The target is the phage gp6-like head-tail connector protein from Eubacteriales.

Target sequence: MRTIKELEDLLDWTNNEEYQDLMRRKRIYLSAPDIDTYTELQALALAIYSDAKFAFSCNDITLEELHSVQEHILSGLWRYHE

Starting nanobody sequence: EVQLVESGGGLVQPGGSLRLSCTTSTSLFSRMVLGWYRQAPGKQRELVASIASETRTRYADSMKGRFTISRDNARNTVFLEMNNLTTEDTAVYYCNALSIDGGNGIEEYWGQGTQVTVSS

Predicted structure:
């Protein structure tokens, strides 16, 4: 199973502005949560996930790797009220 | 339960146009990623287009410039406008929706599909 770093490279996410924006804003959100940012990040995270799901459908990544990317992207986005 | 209902498919001549619609009853629509997939006989289902917001859309390379995805959150409807159709576009087209639930999971929903046939 490839690492998250290897998957980012495979999916060309180091050059993906939306992905980089998601990861940057998620880090800020987790230190100071608010409902508007939370809702916006969920929508962006789903959009990024759909790109990984496309790669899975083309056999470019495995199901395990799709689940790993899902956790990487979505972890922490369920806990607004905490 | 989320239900997706497609409409707008049918028979069209090459070079023609069709507009597909997919409507849902869920109040969660505005928070979903909507998409269109298609499956031709004997082939794998493939992404055609997806839309996370009015400004965040993605198209498969072969559909660029001919297909447009859009959404109307007030009507809980996603559209696929297809232009300059060829026989290679013949397939069943499926509406797809993704949502996040409170368990840190992604839920995926599919419509029943609508047949698009491009034939002279």

Every pose and binding effect described here is a structure-based prediction; nothing has been measured.

The starting design serves as the first reference, and a mutant replaces it only if it is predicted to bind better. The first mutant carries two changes in the binder: arginine 31 to glutamate and asparagine 104 to tyrosine. In the reference, Arg31 sits in CDR1, close to the target's Gln42 and Leu46, while Asn104 in CDR3 packs against the target's Trp78. Claim: this mutant and the reference bind the target about equally. True or false?

Prediction: False; the mutant binds worse, so the reference stays. Tyr104 still rests on Trp78, and Glu31 only grazes Leu46. The contacts hardly differ, so they don't explain the loss.

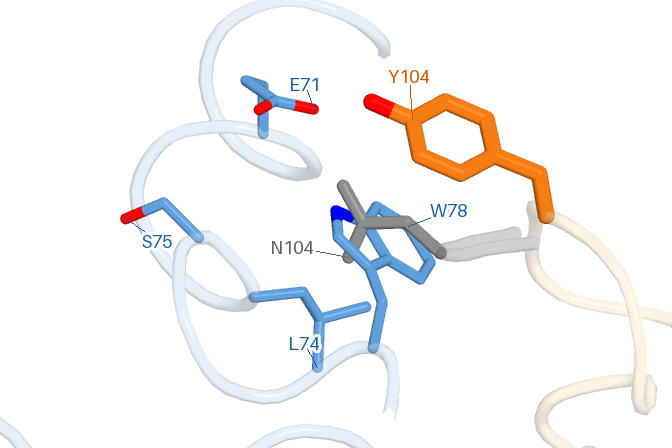
Asparagine 104 to tyrosine, with the old side chain gray, the new one orange and the target's Glu71, Leu74, Ser75 and Trp78 blue. These views use one predicted model apiece and draw its polar contacts as dashes; the discussion ignores those that don't recur across predictions.

Next come two changes in CDR2: arginine 56 to asparagine and arginine 58 to lysine. Arg56 lies loosely near the target's Glu18, and Arg58 forms a salt bridge with its Asp51. If this mutant were made, would it lose grip on the target?

Prediction: No, its grip stays about the same, and the reference is kept. Asn56 hovers near Glu18 and Ala47, while Lys58 holds the salt bridge with Asp51. Lysine is positively charged like arginine, which probably explains why Asp51 accepts either.

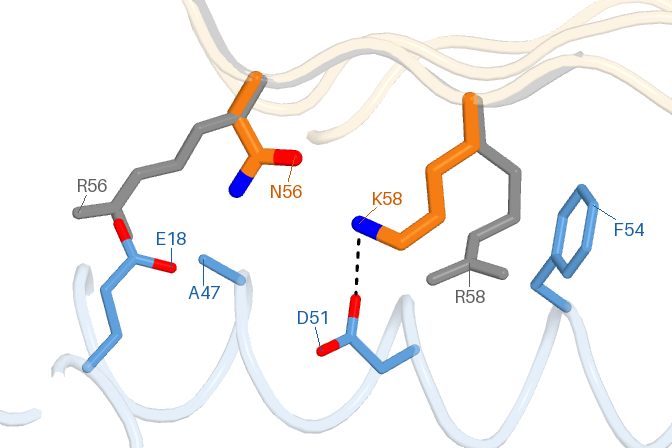
Arginine 56 to asparagine and arginine 58 to lysine, near the target's Glu18, Ala47, Asp51 and Phe54.

Now two changes in CDR3: leucine 98 to threonine and aspartate 101 to lysine. Leu98 packs against the target's Tyr49; Asp101 sits loosely by Trp78. True or false: this mutant would outperform the reference in binding the target.

Prediction: False, it would underperform, and the reference stands. Thr98 gains a hydrogen bond to Lys53 but gives up the packing on Tyr49, and Lys101 finds no lasting partner. Losing a greasy contact may cost more than the new polar one returns.

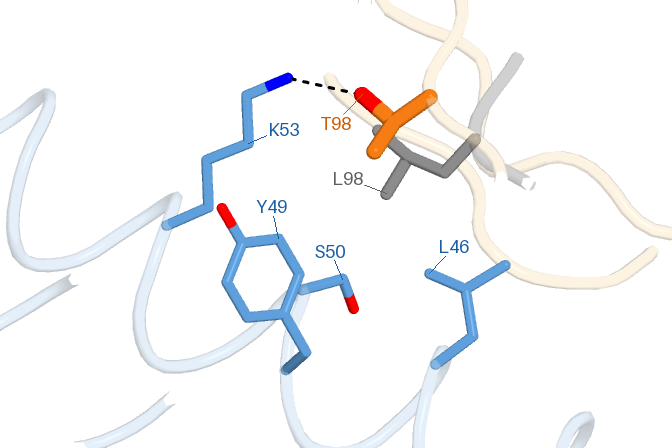
Leucine 98 to threonine, beside the target's Leu46, Tyr49, Ser50 and Lys53.

A single change follows, glycine 105 to arginine. Gly105, in CDR3, passes close to the target's Gln70 and Trp78 without a firm contact. Claim: this mutant and the reference bind the target about equally. True or false?

Prediction: False; the mutant binds better and becomes the reference, carrying Arg105 forward. Arg105 itself makes no steady contact. Nearby, Asn104 trades its packing on Trp78 for hydrogen bonds to Tyr38 and Gln42, and the backbone of Asp101 bonds to Gln42. The loop may have settled more favorably, but why arginine does this is unclear.

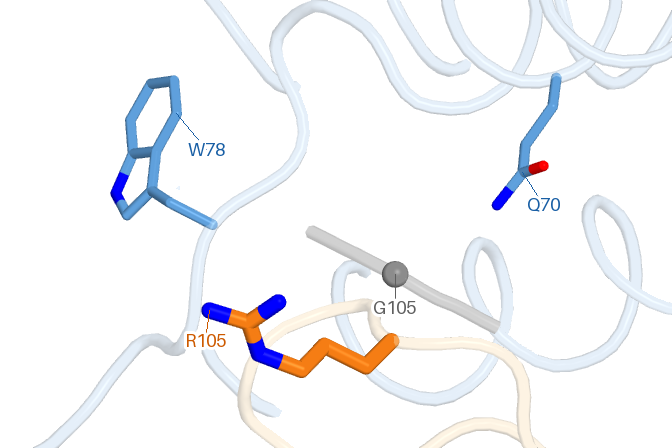
Glycine 105 to arginine, near the target's Gln70 and Trp78.

The next mutant has one change, arginine 31 to lysine. Arg31 brushes the target's Leu46. If this mutant were made, would it lose grip on the target?

Prediction: No, its grip stays about the same, so the reference is unchanged. Lys31 brushes Leu46 just as arginine does. The positive charge is kept and little contact was at stake, which likely accounts for the tie.

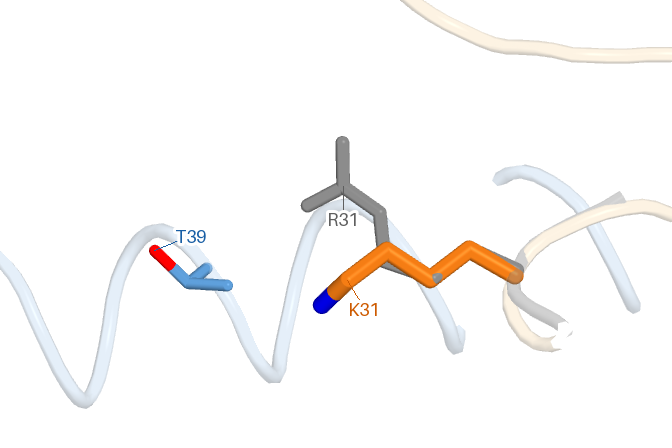
Arginine 31 to lysine, with the target's Thr39.

Position 31 returns with a partner: arginine 31 to aspartate and asparagine 104 to phenylalanine. Arg31 still only brushes Leu46, but Asn104 now hydrogen-bonds to the target's Tyr38 and Gln42 and to the backbone of Leu77. True or false: this mutant would outperform the reference in binding the target.

Prediction: False, it would underperform by a wide margin; the reference remains. Phe104 merely skims Trp78 and Arg79, and Asp31 stays near Leu46. Phenylalanine's side chain cannot hydrogen-bond, a likely part of the loss, though the share due to Asp31 is unknown.

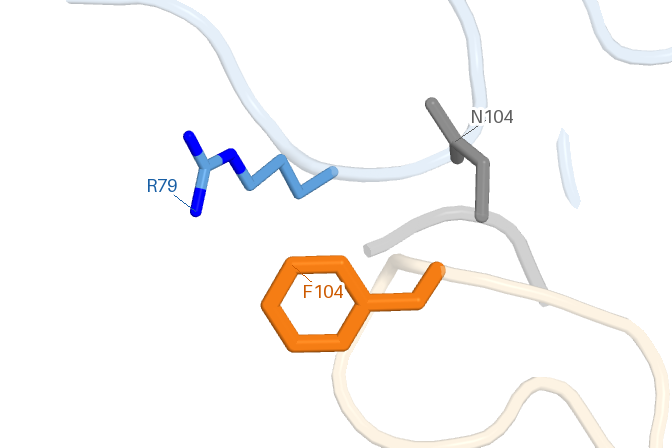
Asparagine 104 to phenylalanine, near the target's Arg79.

Two more CDR3 changes: isoleucine 100 to serine and asparagine 104 to leucine. Ile100 packs on the target's Gln42 and Leu46, and Asn104 has the hydrogen bonds just described. Claim: this mutant and the reference bind the target about equally. True or false?

Prediction: False; the mutant binds far worse, and the reference stays. Ser100 keeps Gln42, now with a backbone hydrogen bond, but loses Leu46. Leu104 packs on Leu74 and bonds to Gln70 through its backbone. Serine is probably too small and polar to replace isoleucine's greasy contact, but the two changes can't be separated.

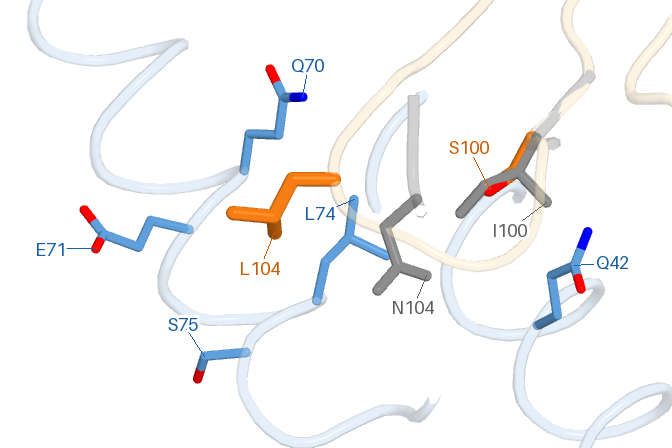
Isoleucine 100 to serine and asparagine 104 to leucine, among the target's Gln42, Gln70, Glu71, Leu74 and Ser75.

Here a charge is reversed: glutamate 108 to arginine. Glu108, late in CDR3, forms a salt bridge with the target's Lys53. If this mutant were made, would it lose grip on the target?

Prediction: Yes, its grip would loosen greatly, and the reference is kept. The modelled complex no longer settles into a trustworthy arrangement, so no new contacts can be read. Arginine and Lys53 are both positive, and their repulsion is the likely reason.

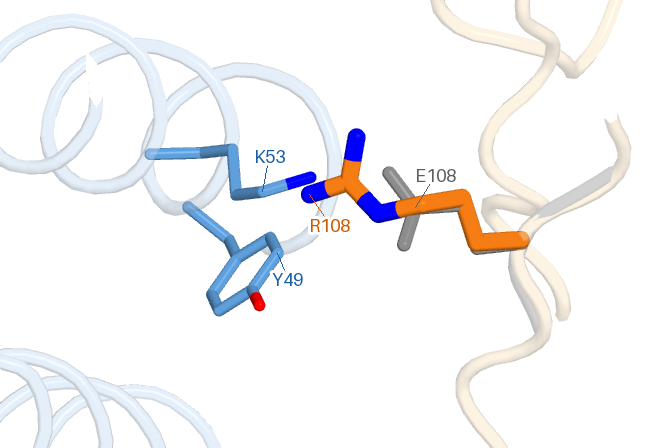
Glutamate 108 to arginine, facing the target's Tyr49 and Lys53.

The next mutant pairs alanine 52 to valine with isoleucine 100 to tyrosine. Ala52, in CDR2, packs on the target's Ala47; Ile100 packs on Gln42 and Leu46. True or false: this mutant would outperform the reference in binding the target.

Prediction: True, it would outperform it, so Val52 and Tyr100 join the reference. Val52 still packs on Ala47, while Tyr100 keeps Gln42 and Leu46 and adds Leu74. Tyrosine's larger aromatic side chain probably covers more of the surface, though valine's share is unknown.

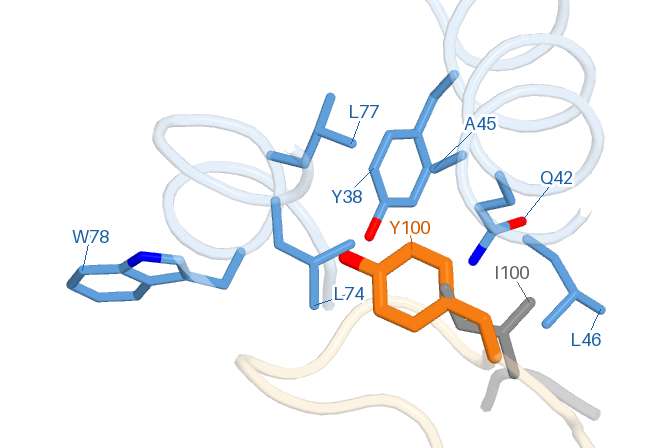
Isoleucine 100 to tyrosine, among the target's Tyr38, Gln42, Ala45, Leu46, Leu74, Leu77 and Trp78.

Now one change in CDR1, valine 33 to arginine. Val33 packs on the target's Leu46 and Ser50. Claim: this mutant and the reference bind the target about equally. True or false?

Prediction: False; the mutant binds far worse, and the reference holds. Arg33 still packs on both residues and even hydrogen-bonds to Ser50, yet Arg56 elsewhere in the binder loses its salt bridge with Asp51. A long, charged side chain probably fits poorly where a small, greasy one sat.

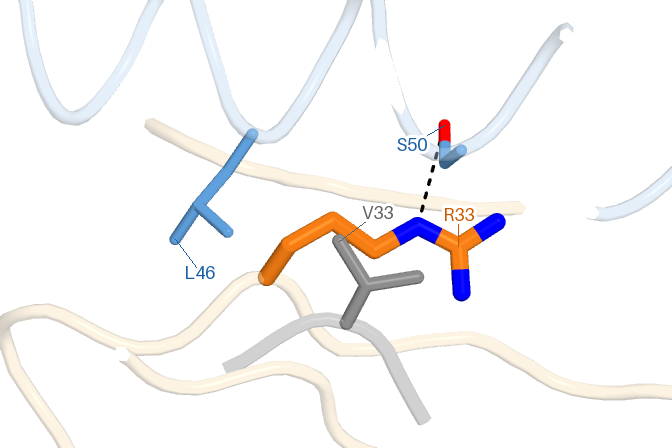
Valine 33 to arginine, against the target's Leu46 and Ser50.

Two greasy CDR3 residues change together: leucine 98 to tyrosine and isoleucine 106 to glycine. Leu98 packs on the target's Tyr49, Ser50 and Lys53. Ile106 packs on Leu46, Tyr49, Gln70 and Leu74, and its backbone hydrogen-bonds to Gln70. If this mutant were made, would it lose grip on the target?

Prediction: Yes, its grip would loosen greatly; the reference stays. The model offers no dependable placement, so the new contacts are unknown. Glycine has no side chain to replace isoleucine's packing, a plausible cause, but Tyr98 may contribute.

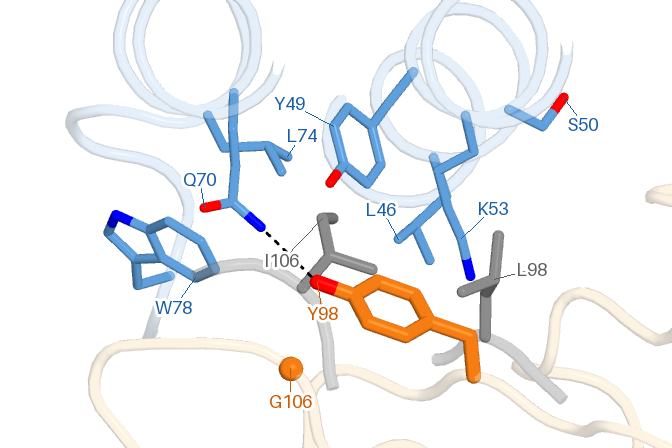
Leucine 98 to tyrosine and isoleucine 106 to glycine, with the target's Leu46, Tyr49, Ser50, Lys53, Gln70, Leu74 and Trp78.

The next pair is arginine 58 to lysine and aspartate 101 to leucine. Arg58 packs on the target's Asp51 and Phe54 and forms a salt bridge with Asp51; Asp101 hydrogen-bonds to Gln42 through its backbone. True or false: this mutant would outperform the reference in binding the target.

Prediction: True, it would outperform it, and Lys58 and Leu101 are carried forward. Lys58 keeps the salt bridge and the contact with Phe54. The backbone of Leu101 now bonds to His81 as well as Gln42. That extra bond may help, but the gain can't be assigned to either change.

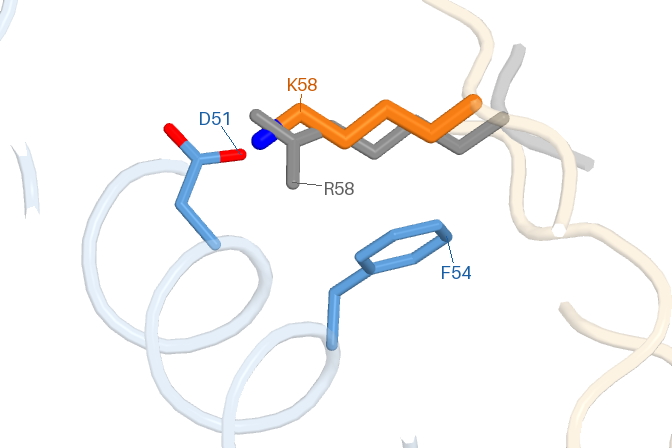
Arginine 58 to lysine, with the target's Asp51 and Phe54.

Next, leucine 98 to aspartate and asparagine 104 to glycine. Leu98 packs on the target's Tyr49, Ser50 and Lys53, and Asn104 on Trp78. Claim: this mutant and the reference bind the target about equally. True or false?

Prediction: False; the mutant binds far worse, leaving the reference in place. Asp98 gains a salt bridge with Lys53 but drops Tyr49 and Ser50, and Gly104 only skims Leu74 and Trp78. The new charge pair probably doesn't make up for the lost packing.

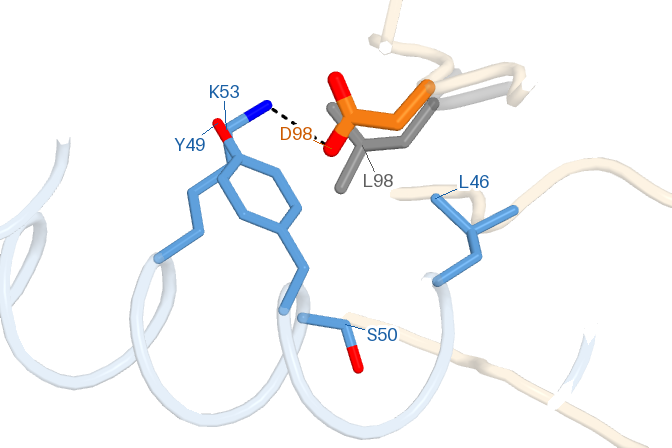
Leucine 98 to aspartate, near the target's Leu46, Tyr49, Ser50 and Lys53.

Two small CDR3 residues are next: serine 99 to aspartate and glycine 103 to phenylalanine. Ser99 lies near the target's Leu46; Gly103 lies near Tyr38, Leu74, Trp78 and His81. If this mutant were made, would it lose grip on the target?

Prediction: Yes, its grip would loosen greatly, and the reference is retained. Phe103 packs on His81, but Tyr100 loses Leu74 and the backbone of Leu101 loses Gln42. Phenylalanine's bulk may push the loop out of place, though Asp99 could share the blame.

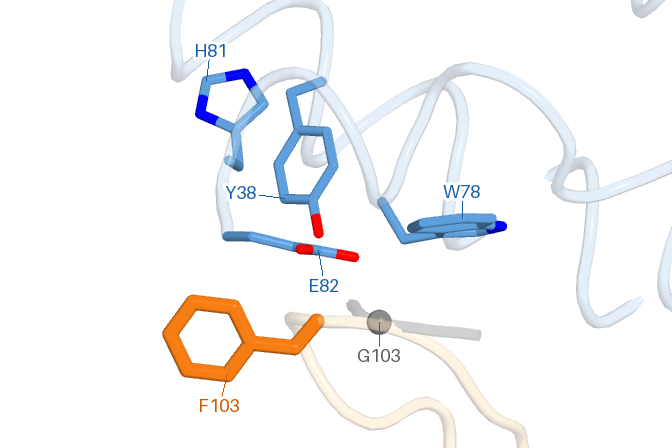
Glycine 103 to phenylalanine, beside the target's Tyr38, Trp78, His81 and Glu82.

Position 106 is now changed alone, isoleucine to tryptophan. Ile106 packs on the target's Leu46, Tyr49 and Leu74, with a backbone hydrogen bond to Gln70. True or false: this mutant would outperform the reference in binding the target.

Prediction: False, it would underperform badly, so the reference stays. Again the model finds no dependable arrangement. Tryptophan is greasy too, so its much larger size is the likelier problem.

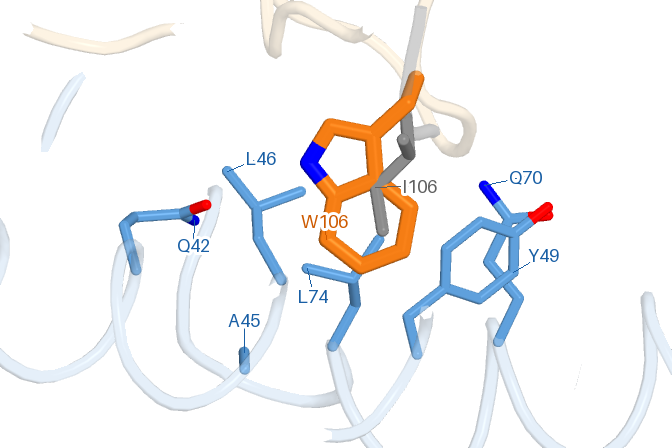
Isoleucine 106 to tryptophan, among the target's Gln42, Ala45, Leu46, Tyr49, Gln70 and Leu74.

The next mutant combines tyrosine 59 to asparagine, in CDR2, with glycine 102 to aspartate, in CDR3. Tyr59 lies near the target's Phe54, and Gly102 near Tyr38, Gln42 and His81. Claim: this mutant and the reference bind the target about equally. True or false?

Prediction: False; the mutant binds far worse, and the reference is unchanged. Asn59 touches nothing steadily, and Asp102 stays near Tyr38 alone. Backbone hydrogen bonds from Leu101 to Gln42 and from Ile106 to Gln70 disappear. A charged side chain in place of glycine may disturb the loop, but the pair can't be untangled.

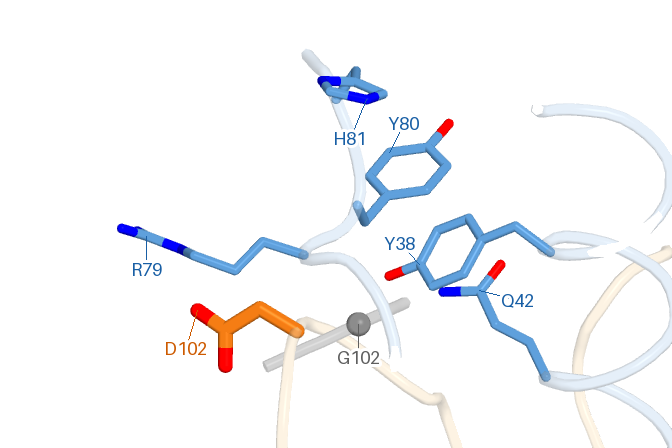
Glycine 102 to aspartate, near the target's Tyr38, Gln42, Arg79, Tyr80 and His81.

Another pair: serine 50 to glycine and leucine 101 to isoleucine. Ser50, in CDR2, lies near the target's Phe54, and the backbone of Leu101 hydrogen-bonds to Gln42 and His81. If this mutant were made, would it lose grip on the target?

Prediction: Yes, its grip would loosen, and the reference stays. Gly50 remains near Phe54, but Ile101 only grazes Gln42, without either hydrogen bond. Those losses may matter; leucine and isoleucine are so alike in greasiness that this property explains little.

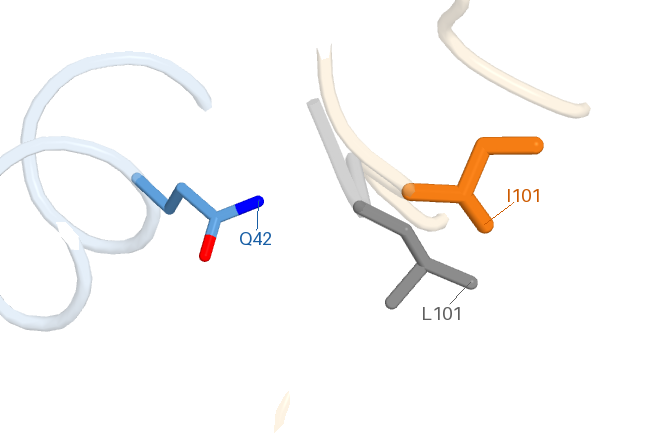
Leucine 101 to isoleucine, near the target's Gln42.

The reference that remains is the best design overall, with Val52, Lys58, Tyr100, Leu101 and Arg105. It is predicted to bind far better than the starting design.

Final nanobody sequence: EVQLVESGGGLVQPGGSLRLSCTTSTSLFSRMVLGWYRQAPGKQRELVASIVSETRTKYADSMKGRFTISRDNARNTVFLEMNNLTTEDTAVYYCNALSYLGGNRIEEYWGQGTQVTVSS

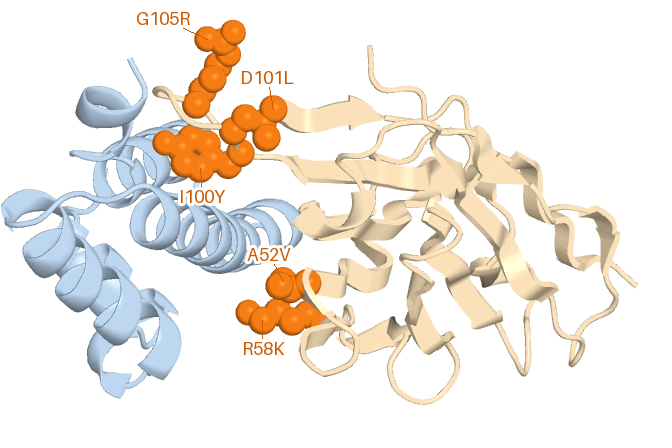
The whole final complex, with the target pale blue, the binder pale orange and the side chains that differ from the start as orange spheres.

What does this target want from a binder? The predictions favor a greasy center with matched charges around it. Val33 and Ile106 supply mid-sized greasy side chains: arginine at 33 and tryptophan at 106 each fail alone. Leu98 also looks worth keeping, since threonine, tyrosine and aspartate all lose there, though always alongside another change. Tyr100 reaches across Gln42, Leu46 and Leu74, and it arrived together with Val52.

For charge, the predictions favor an acid at 108 facing Lys53 and a base at 58 facing Asp51, where arginine and lysine both serve. At 31, lysine matches arginine, while acids appear only in losing pairs.

Asn104 is best left alone: tyrosine, phenylalanine, leucine and glycine all lose, each in company. Leu101 belongs to a winning pair, and Gly102 and Gly103 are safer without bulk or charge, again judging from pairs. Arg105 helps on its own, for reasons its contacts don't reveal. Above all, avoid trading greasy packing for a lone new polar contact, and avoid setting like charges face to face.